# Mutating a nanobody against a bacterial peptide chain release factor domain-containing protein

Target sequence: MLEKLAHMERKYLELRDQMMDPDIISDNKRSIQISKDLSGLQTIYDLYQQYKQAHQLKKEAQEMIDTEKDFEMVDMAKEQLKESEARIQDLESKIKVALLPKDPNDEKNIYLEIRPAAGGNEAGLFAAELLRMYLGYAAKK

Starting nanobody, numbered sequentially along the chain: DVQLVESGGGLVQPGGSLRLSCAASESSVRLYNLAWYRQGPGEQRELVAVIWPNGKTAYADSVKGRFTISRDNAKNMVYLLMSNLRPEDTAVYYCNRLFSKPWGQGTQVTVSS

In silico complex, binder last:
């Protein structure tokens, strides 16, 4: 599960780095396709960054509860722990929705966006697995 | 990685005030728990104040009511306003992400008559 999000993050970053390559920028067809692929990954990328950050804040709140003796600091950390846990649950729900296609054209675009731009059997296997998941969900609707 | 640089230390008299500044290299600093620590001569480093991304704050007992941590996200700055300073507040003050390493150079605060 988290492996799939990490894979999509790596693909997003690779595509973004390709847009910094002068040879790719000068190739109009290629730069347009990479821009479309980045746009399709943008929501998942943003949600995953927020998810990682919420988990970090939860970890720090827990560490403060475990190590601090000051009651005000511990009470604040307990409040931040609850807020972080609620945020994580909200983000998990948003990530699940963002992985679902909105309409048939989104299914087609998601398939194209999962394909690795740089190529690679491991990235291709993850892309095919995500596509099967999307197609299975869409068939049930 | 965010870089954090402390400044604003100096020599003050007991009962005086001083504002420390912490400049962040990136706007992503607004997403972190940020803290001021201090280390007095021959002492271990101690947590002094914390500010959460939502703006909530907490303080060590030794500084409650005298110190105020604040954040200016537009300027990527964190501040520690120190009031009613005492000789025991003499220390090198560090700004960092909560529970994070490595430490910066810090800024020296000396409270002496």
């Amino acid at each position: 599960m988290l492996e799939k999000l990490a894979h999509m993050e790596r693909k997003y970053l690779e595509l973004r780095d390709q847009m910094m390559d002068p040879d790719i920028i000068s190739d109009n067809k290629r730069s347009i396709q990479i821009s479309k692929d980045l746009s399709g990954l943008q929501t998942i990328y943003d949600l995953y960054q927020q998810y990682k950050q919420a988990h970090q804040l939860k970890k720090e709140a827990q560490e403060m509860i475990d190590t601090e003796k000051d009651f005000e600091m511990v009470d604040m950390a307990k409040e931040q722990l609850k807020e972080s846990e609620a945020r994580i649950q909200d983000l998990e729900s948003k990530i699940k929705v963002a992985l679902l296609p909105k309409d048939p054209n989104d299914e087609k675009n998601i398939y194209l966006e999962i394909r690795p731009a740089a190529g690679g059997n491991e990235a291709g296997l993850f892309a095919a697995e995500l596509l099967r998941m999307y197609l299975g969900y869409a068939a049930k609707k | 990685d965010v870089q954090l640089v402390e400044s604003g230390g100096g020599l003050v008299q007991p009962g005086g005030s001083l504002r420390l500044s912490c400049a962040a290299s990136e706007s992503s600093v607004r997403l972190y728990n940020l803290a001021w620590y201090r280390q007095g001569p021959g002492e271990q480093r101690e947590l002094v104040a914390v500010i959460w991304p939502n703006g909530k704050t907490a303080y060590a007992d030794s500084v409650k009511g005298r110190f105020t941590i604040s954040r200016d996200n537009a300027k990527n700055m964190v501040y520690l306003l120190m009031s009613n300073l005492r000789p025991e507040d003499t220390a090198v003050y560090y700004c960092n992400r909560l529970f994070s390493k490595p430490w910066g150079q810090g800024t020296q605060v000396t409270v002496s008559s």

All structures here, and all gains, losses and ties, were computed rather than measured.

## 1. Asn33 to lysine

With lysine in place of Asn33 in CDR1, the nanobody was predicted to associate less readily than the starting design, which remained the baseline. The asparagine had hydrogen-bonded to the target's Glu60. Lysine might seem a natural partner for that acid, but it could not be placed reliably, perhaps because it was too long.

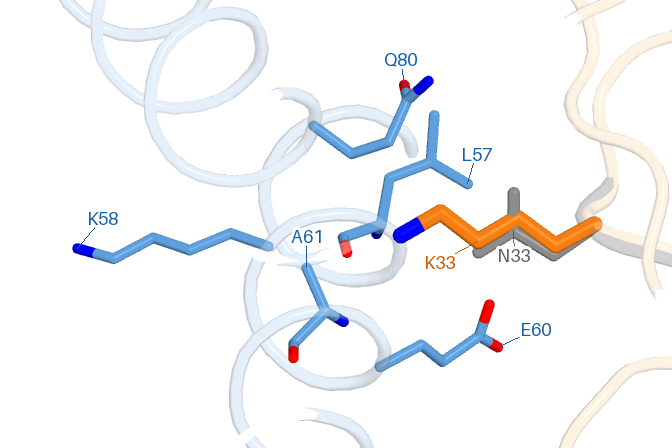
Lysine (orange) in place of Asn33 (gray), overlaid on the earlier pose, with target residues including Glu60 and Gln80 in blue. Throughout, dashed lines are the polar contacts of just the one model drawn; the discussion ignores those that don't recur across predictions.

## 2. Trp52 to tyrosine

With tyrosine in place of Trp52 in CDR2, the binder was expected to bind more tightly, and this candidate became the baseline. Tryptophan had packed against the target's Met64, Met76 and Gln80, hydrogen-bonding to the last. Tyrosine kept only the packing on Met76 and Gln80, while the binder's Leu47 reached Met64. The smaller ring may have let the surfaces settle together.

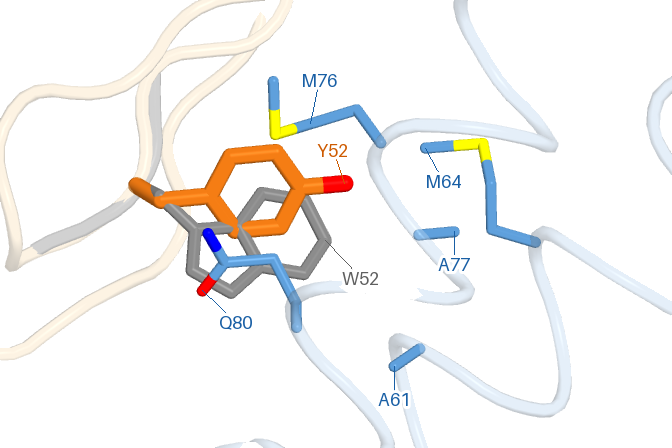
Tyrosine in place of Trp52, with target Met64, Met76 and Gln80.

## 3. Val50 to tyrosine

According to the prediction, tyrosine in place of Val50 in CDR2 made binding far worse, so the baseline stood. Valine had only grazed the target's Met64 and Met73, and the variant had no dependable pose. That light contact probably left too little room for a ring.

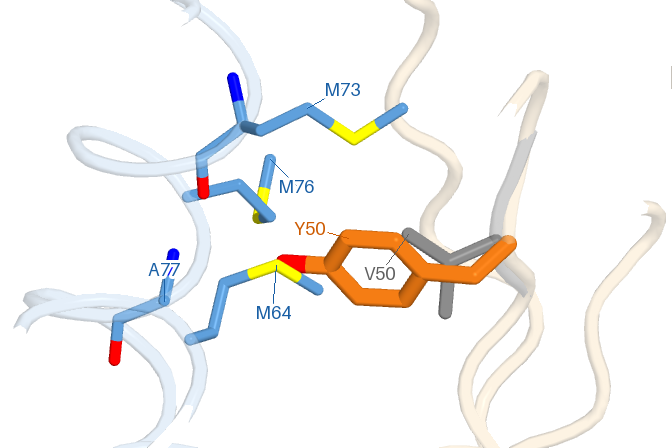
Tyrosine in place of Val50, overlaid on the earlier pose, with target Met64 and Met73.

## 4. Asn54 to serine

Serine in place of Asn54 in CDR2 left computed binding about the same and was not kept. Asparagine had hydrogen-bonded to the target's Gln80 and Glu83, whereas the shorter serine just brushed Gln80. The binder's Pro53 also left target Leu57. These contacts apparently contributed little.

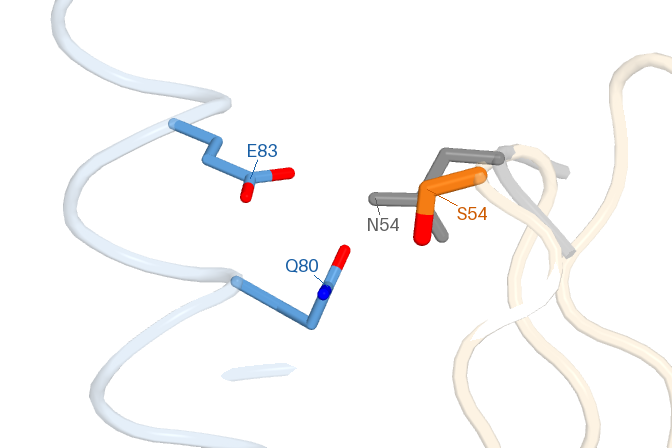
Serine in place of Asn54, with target Gln80 and Glu83.

## 5. Ala58 to glycine

The candidate with glycine in place of Ala58 in CDR2 was predicted to associate far less readily and was dropped. Alanine had nestled against the target's Glu72, Met73 and Met76; glycine scarcely reached the methionines. The binder's Asp61 lost a backbone hydrogen bond to Asp70, although its Arg97 gained a salt bridge with Glu60. Removing the methyl probably left a hollow and loosened the backbone.

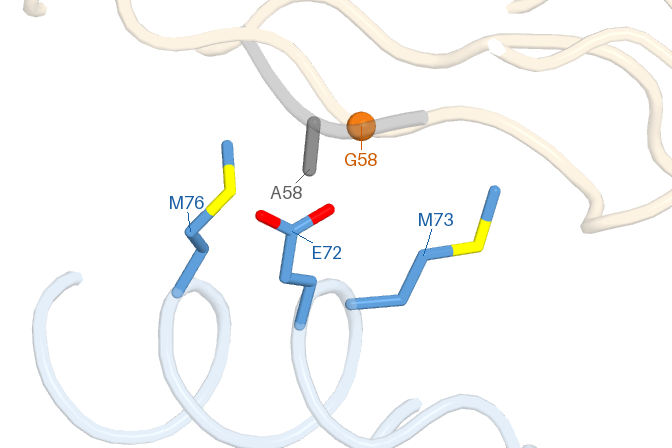
Glycine in place of Ala58, with target Glu72, Met73 and Met76.

## 6. Arg30 to leucine

With leucine in place of Arg30 in CDR1, the binder was expected to bind about as tightly, leaving the baseline unchanged. Arginine had no persistent contact, and leucine only skimmed the target's Leu131. The binder's Leu31, Tyr32 and Asn33 picked up Leu130, Gln56 and Gln80 respectively, while its Asn54 lost Glu83, with no evident net benefit.

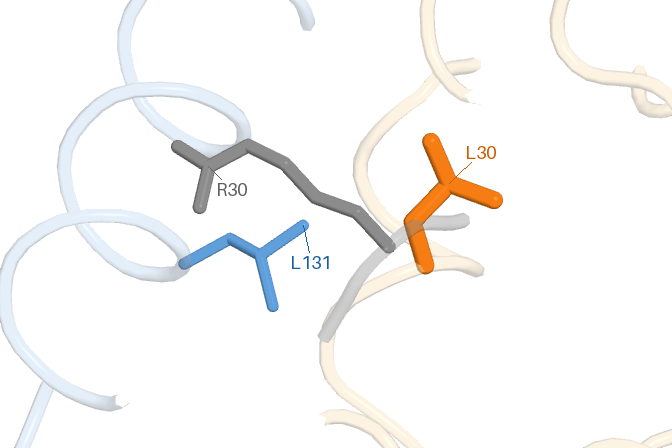
Leucine in place of Arg30, with the old binder overlaid on the new pose near target Leu131.

## 7. Phe99 to proline

The prediction had the candidate with proline in place of Phe99 in CDR3 binding far worse, and it was discarded. Phenylalanine had lain across the target's Glu60, Glu63 and Met64, but proline gave no trustworthy pose. It removed a broad packing surface and may also have distorted the loop.

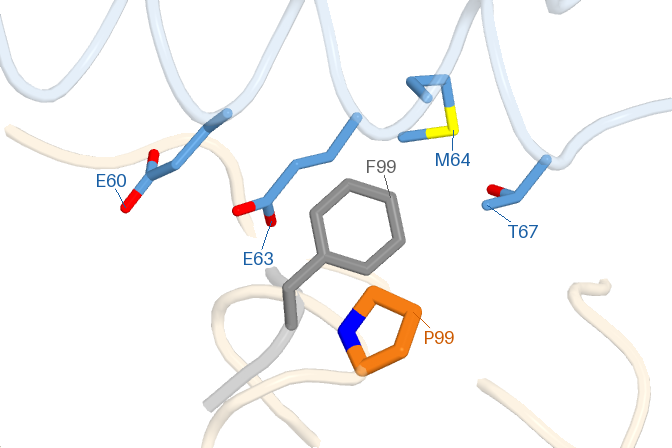
Proline in place of Phe99, with target Glu60, Glu63 and Met64.

## 8. Phe99 to tyrosine

All told, tyrosine in place of Phe99 strengthened predicted binding, making this the new baseline. The ring still covered the target's Glu60, Glu63 and Met64, and now there was a hydrogen bond to Glu68, a plausible benefit of the added hydroxyl. Elsewhere, the binder's Asp61 gained packing on Asp70 and its Leu47 left Met64.

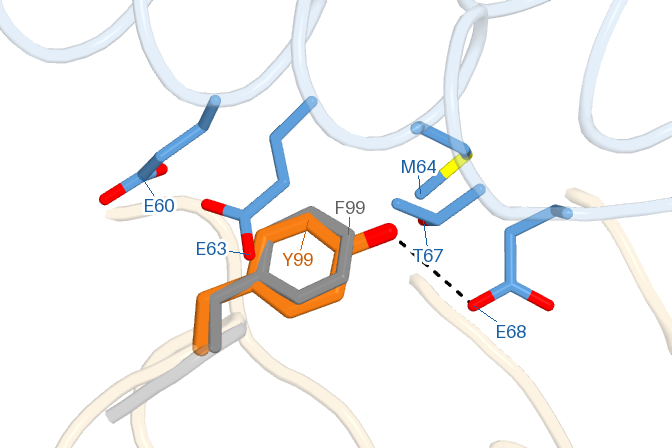
Tyrosine in place of Phe99, with target Glu60, Glu63, Met64 and Glu68.

## 9. Ala58 to glycine

On this baseline, glycine in place of Ala58 was modelled to associate far less readily and was set aside. Packing on the target's Glu72, Met73 and Met76 again dwindled to glancing contact with the methionines. The binder's Asn54, Lys56 and Asp61 also lost contacts with Glu83, Glu79 and Asp70, suggesting that the methyl helped seat this whole stretch.

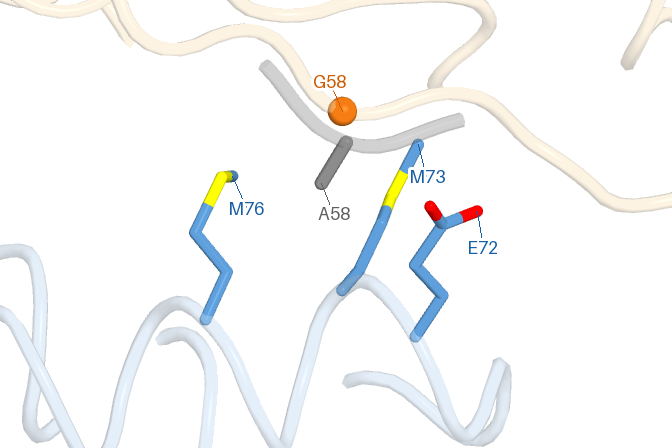
Glycine in place of Ala58, beside target Glu72, Met73 and Met76.

## 10. Tyr59 to arginine

With arginine in place of Tyr59 in CDR2, tighter binding was expected, and the mutation joined the baseline. Tyrosine had hardly engaged the target's Asp70, Glu72 and Met73. Arginine formed both a salt bridge and a backbone hydrogen bond with Glu72, taking over that acid from the binder's Lys64. The binder's Asp61 also bonded to the backbone of target Phe71. A long, positive side chain seemed well suited to this acidic patch.

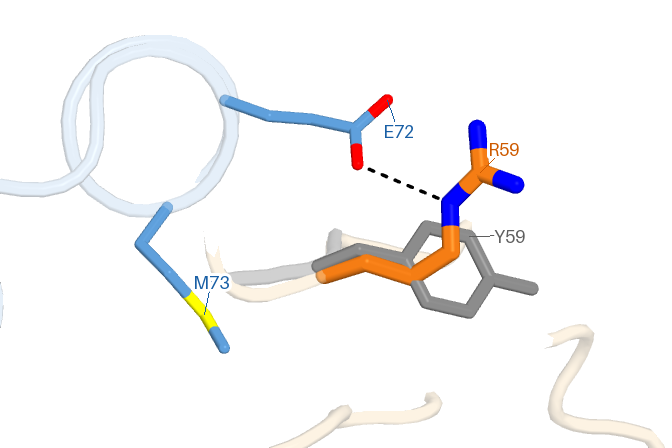
Arginine in place of Tyr59, with the old binder overlaid on the new pose near target Glu72 and Met73.

## 11. Lys101 to glycine

According to the prediction, the candidate with glycine in place of Lys101 in CDR3 bound much like the baseline, which was retained. Neither residue held a lasting contact, and the binder's Leu98 slipped off target Glu60 at no apparent cost.

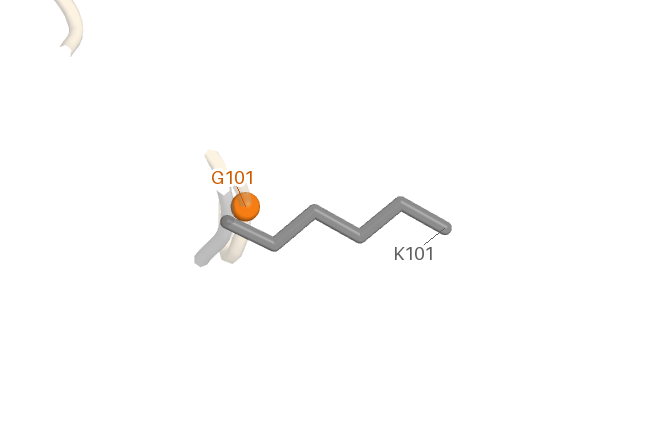
Glycine in place of Lys101, with no target residue close enough to draw.

## 12. Ser100 to alanine

Alanine in place of Ser100 in CDR3 made no real difference to computed binding and was not adopted. Neither side chain steadily engaged the target, so the hydroxyl presumably had no role at the interface.

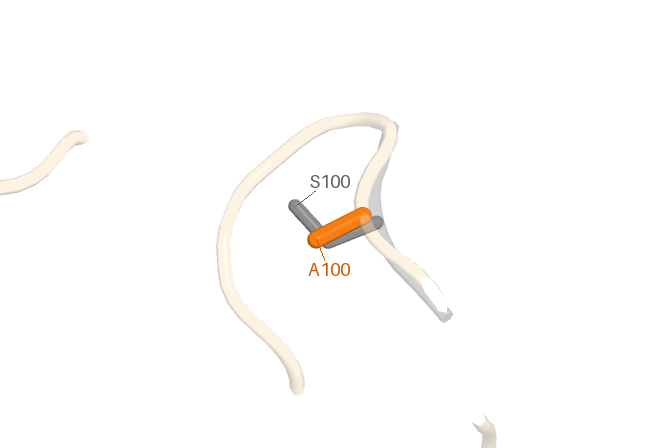
Alanine in place of Ser100, with no target residue near enough to show.

## 13. Ala58 to isoleucine

With isoleucine in place of Ala58, the nanobody was predicted to associate far less readily, and alanine stayed. Isoleucine still packed on the target's Met73 and Met76 but traded Glu72 for Met64. The binder's Arg59 lost both bonds to Glu72, its Lys64 resumed the salt bridge, and its Asp61 lost packing on Asp70. Alongside glycine, this suggested a site sized for a methyl, where extra bulk displaced the neighbours.

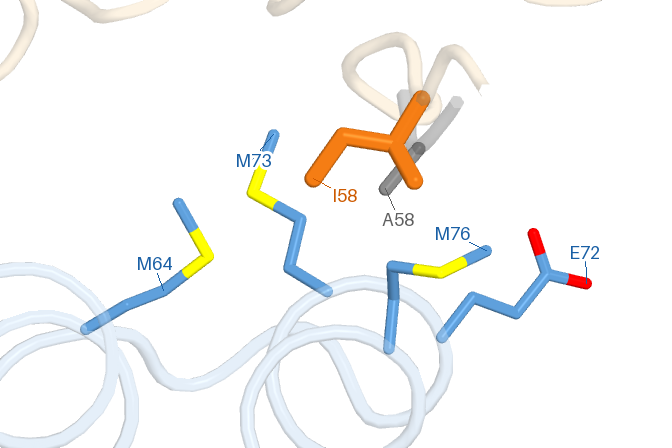
Isoleucine in place of Ala58, with target Met64, Glu72, Met73 and Met76.

## 14. Leu98 to arginine

With arginine in place of Leu98 in CDR3, the binder was expected to bind less tightly, so the baseline held. Leucine had packed on the target's Glu60 and Met64. Arginine kept Met64 and formed a salt bridge with Glu68, but gave up Glu60, while the binder's Tyr99 came off Met64. The disturbed packing apparently outweighed both the charge pair and new contacts from the binder's Asn33, Leu47 and Lys64.

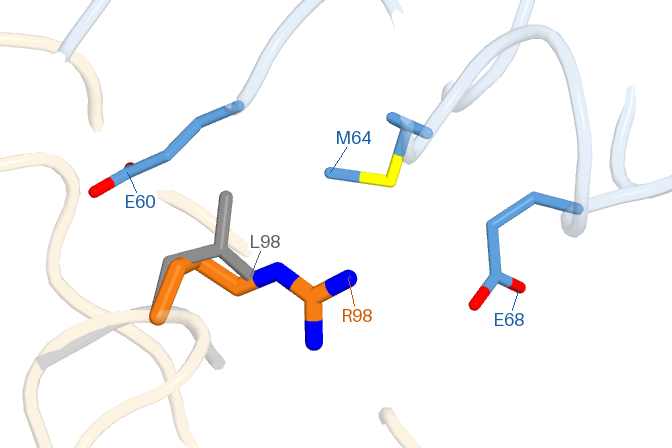
Arginine in place of Leu98, with target Glu60, Met64 and Glu68.

## 15. Tyr99 to aspartate

The prediction put the candidate with aspartate in place of Tyr99 below the baseline, and it went no further. The ring's packing on the target's Glu60, Glu63 and Met64 vanished, leaving a negative charge close to Glu63. Lost surface and repulsion probably both contributed, despite added contacts elsewhere.

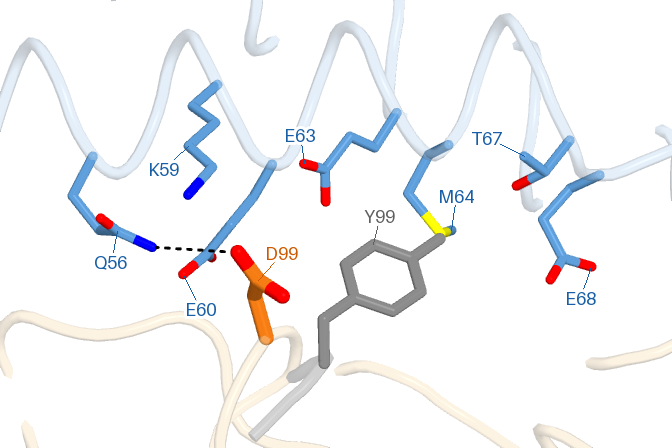
Aspartate in place of Tyr99, with target residues including Glu60, Glu63 and Met64.

## 16. Leu98 to proline

All told, proline in place of Leu98 weakened predicted binding and was not carried forward. Proline still packed on the target's Glu60 and Met64, and the binder's Leu47 gained Met64, but its Tyr99 lost Glu60. As with arginine, replacing the leucine seemed to unsettle the neighbouring ring.

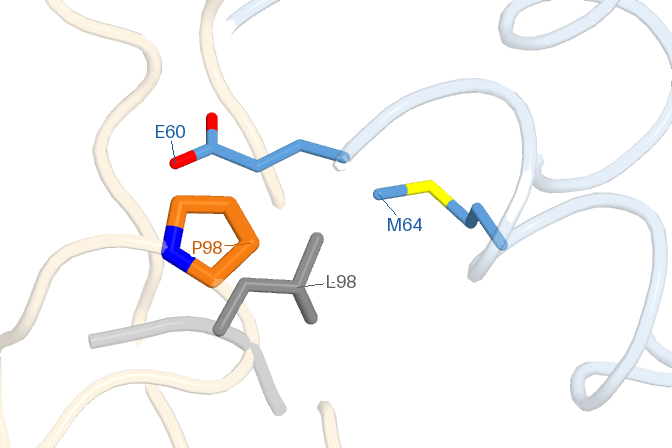
Proline in place of Leu98, with target Glu60 and Met64.

## The final design and what the target wants

The best design was candidate 10, carrying Tyr52, Arg59 and Tyr99: DVQLVESGGGLVQPGGSLRLSCAASESSVRLYNLAWYRQGPGEQRELVAVIYPNGKTARADSVKGRFTISRDNAKNMVYLLMSNLRPEDTAVYYCNRLYSKPWGQGTQVTVSS

It was predicted to bind far better than the starting nanobody, with moderate confidence in the modelled interface.

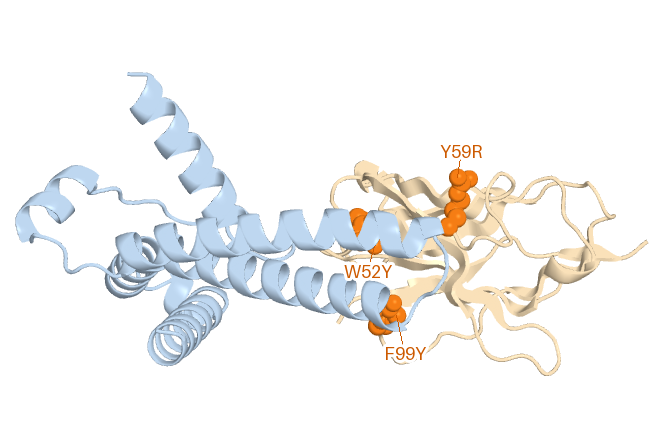
The final complex, target in pale blue and binder in pale orange, with the mutated side chains as orange spheres.

The predictions favored a close fit over the target's Met64, Met73 and Met76. On the binder, that meant alanine at 58, tyrosine rather than tryptophan at 52, and valine rather than tyrosine at 50. In CDR3 they favored leucine at 98 beside an aromatic ring at 99, covering target Glu60, Glu63 and Met64. Tyrosine did best there, although its hydrogen bond to Glu68 did not persist in the final model.

Positive charge was favored selectively: arginine at binder position 59 paired well with target Glu72, but lysine at 33 and arginine at 98 did worse than asparagine and leucine, despite nearby acids. The other changes to avoid were glycine or isoleucine at 58, proline at 98 or 99, and aspartate at 99. Positions 30, 54, 100 and 101 each tolerated the one substitution tried, with no predicted gain.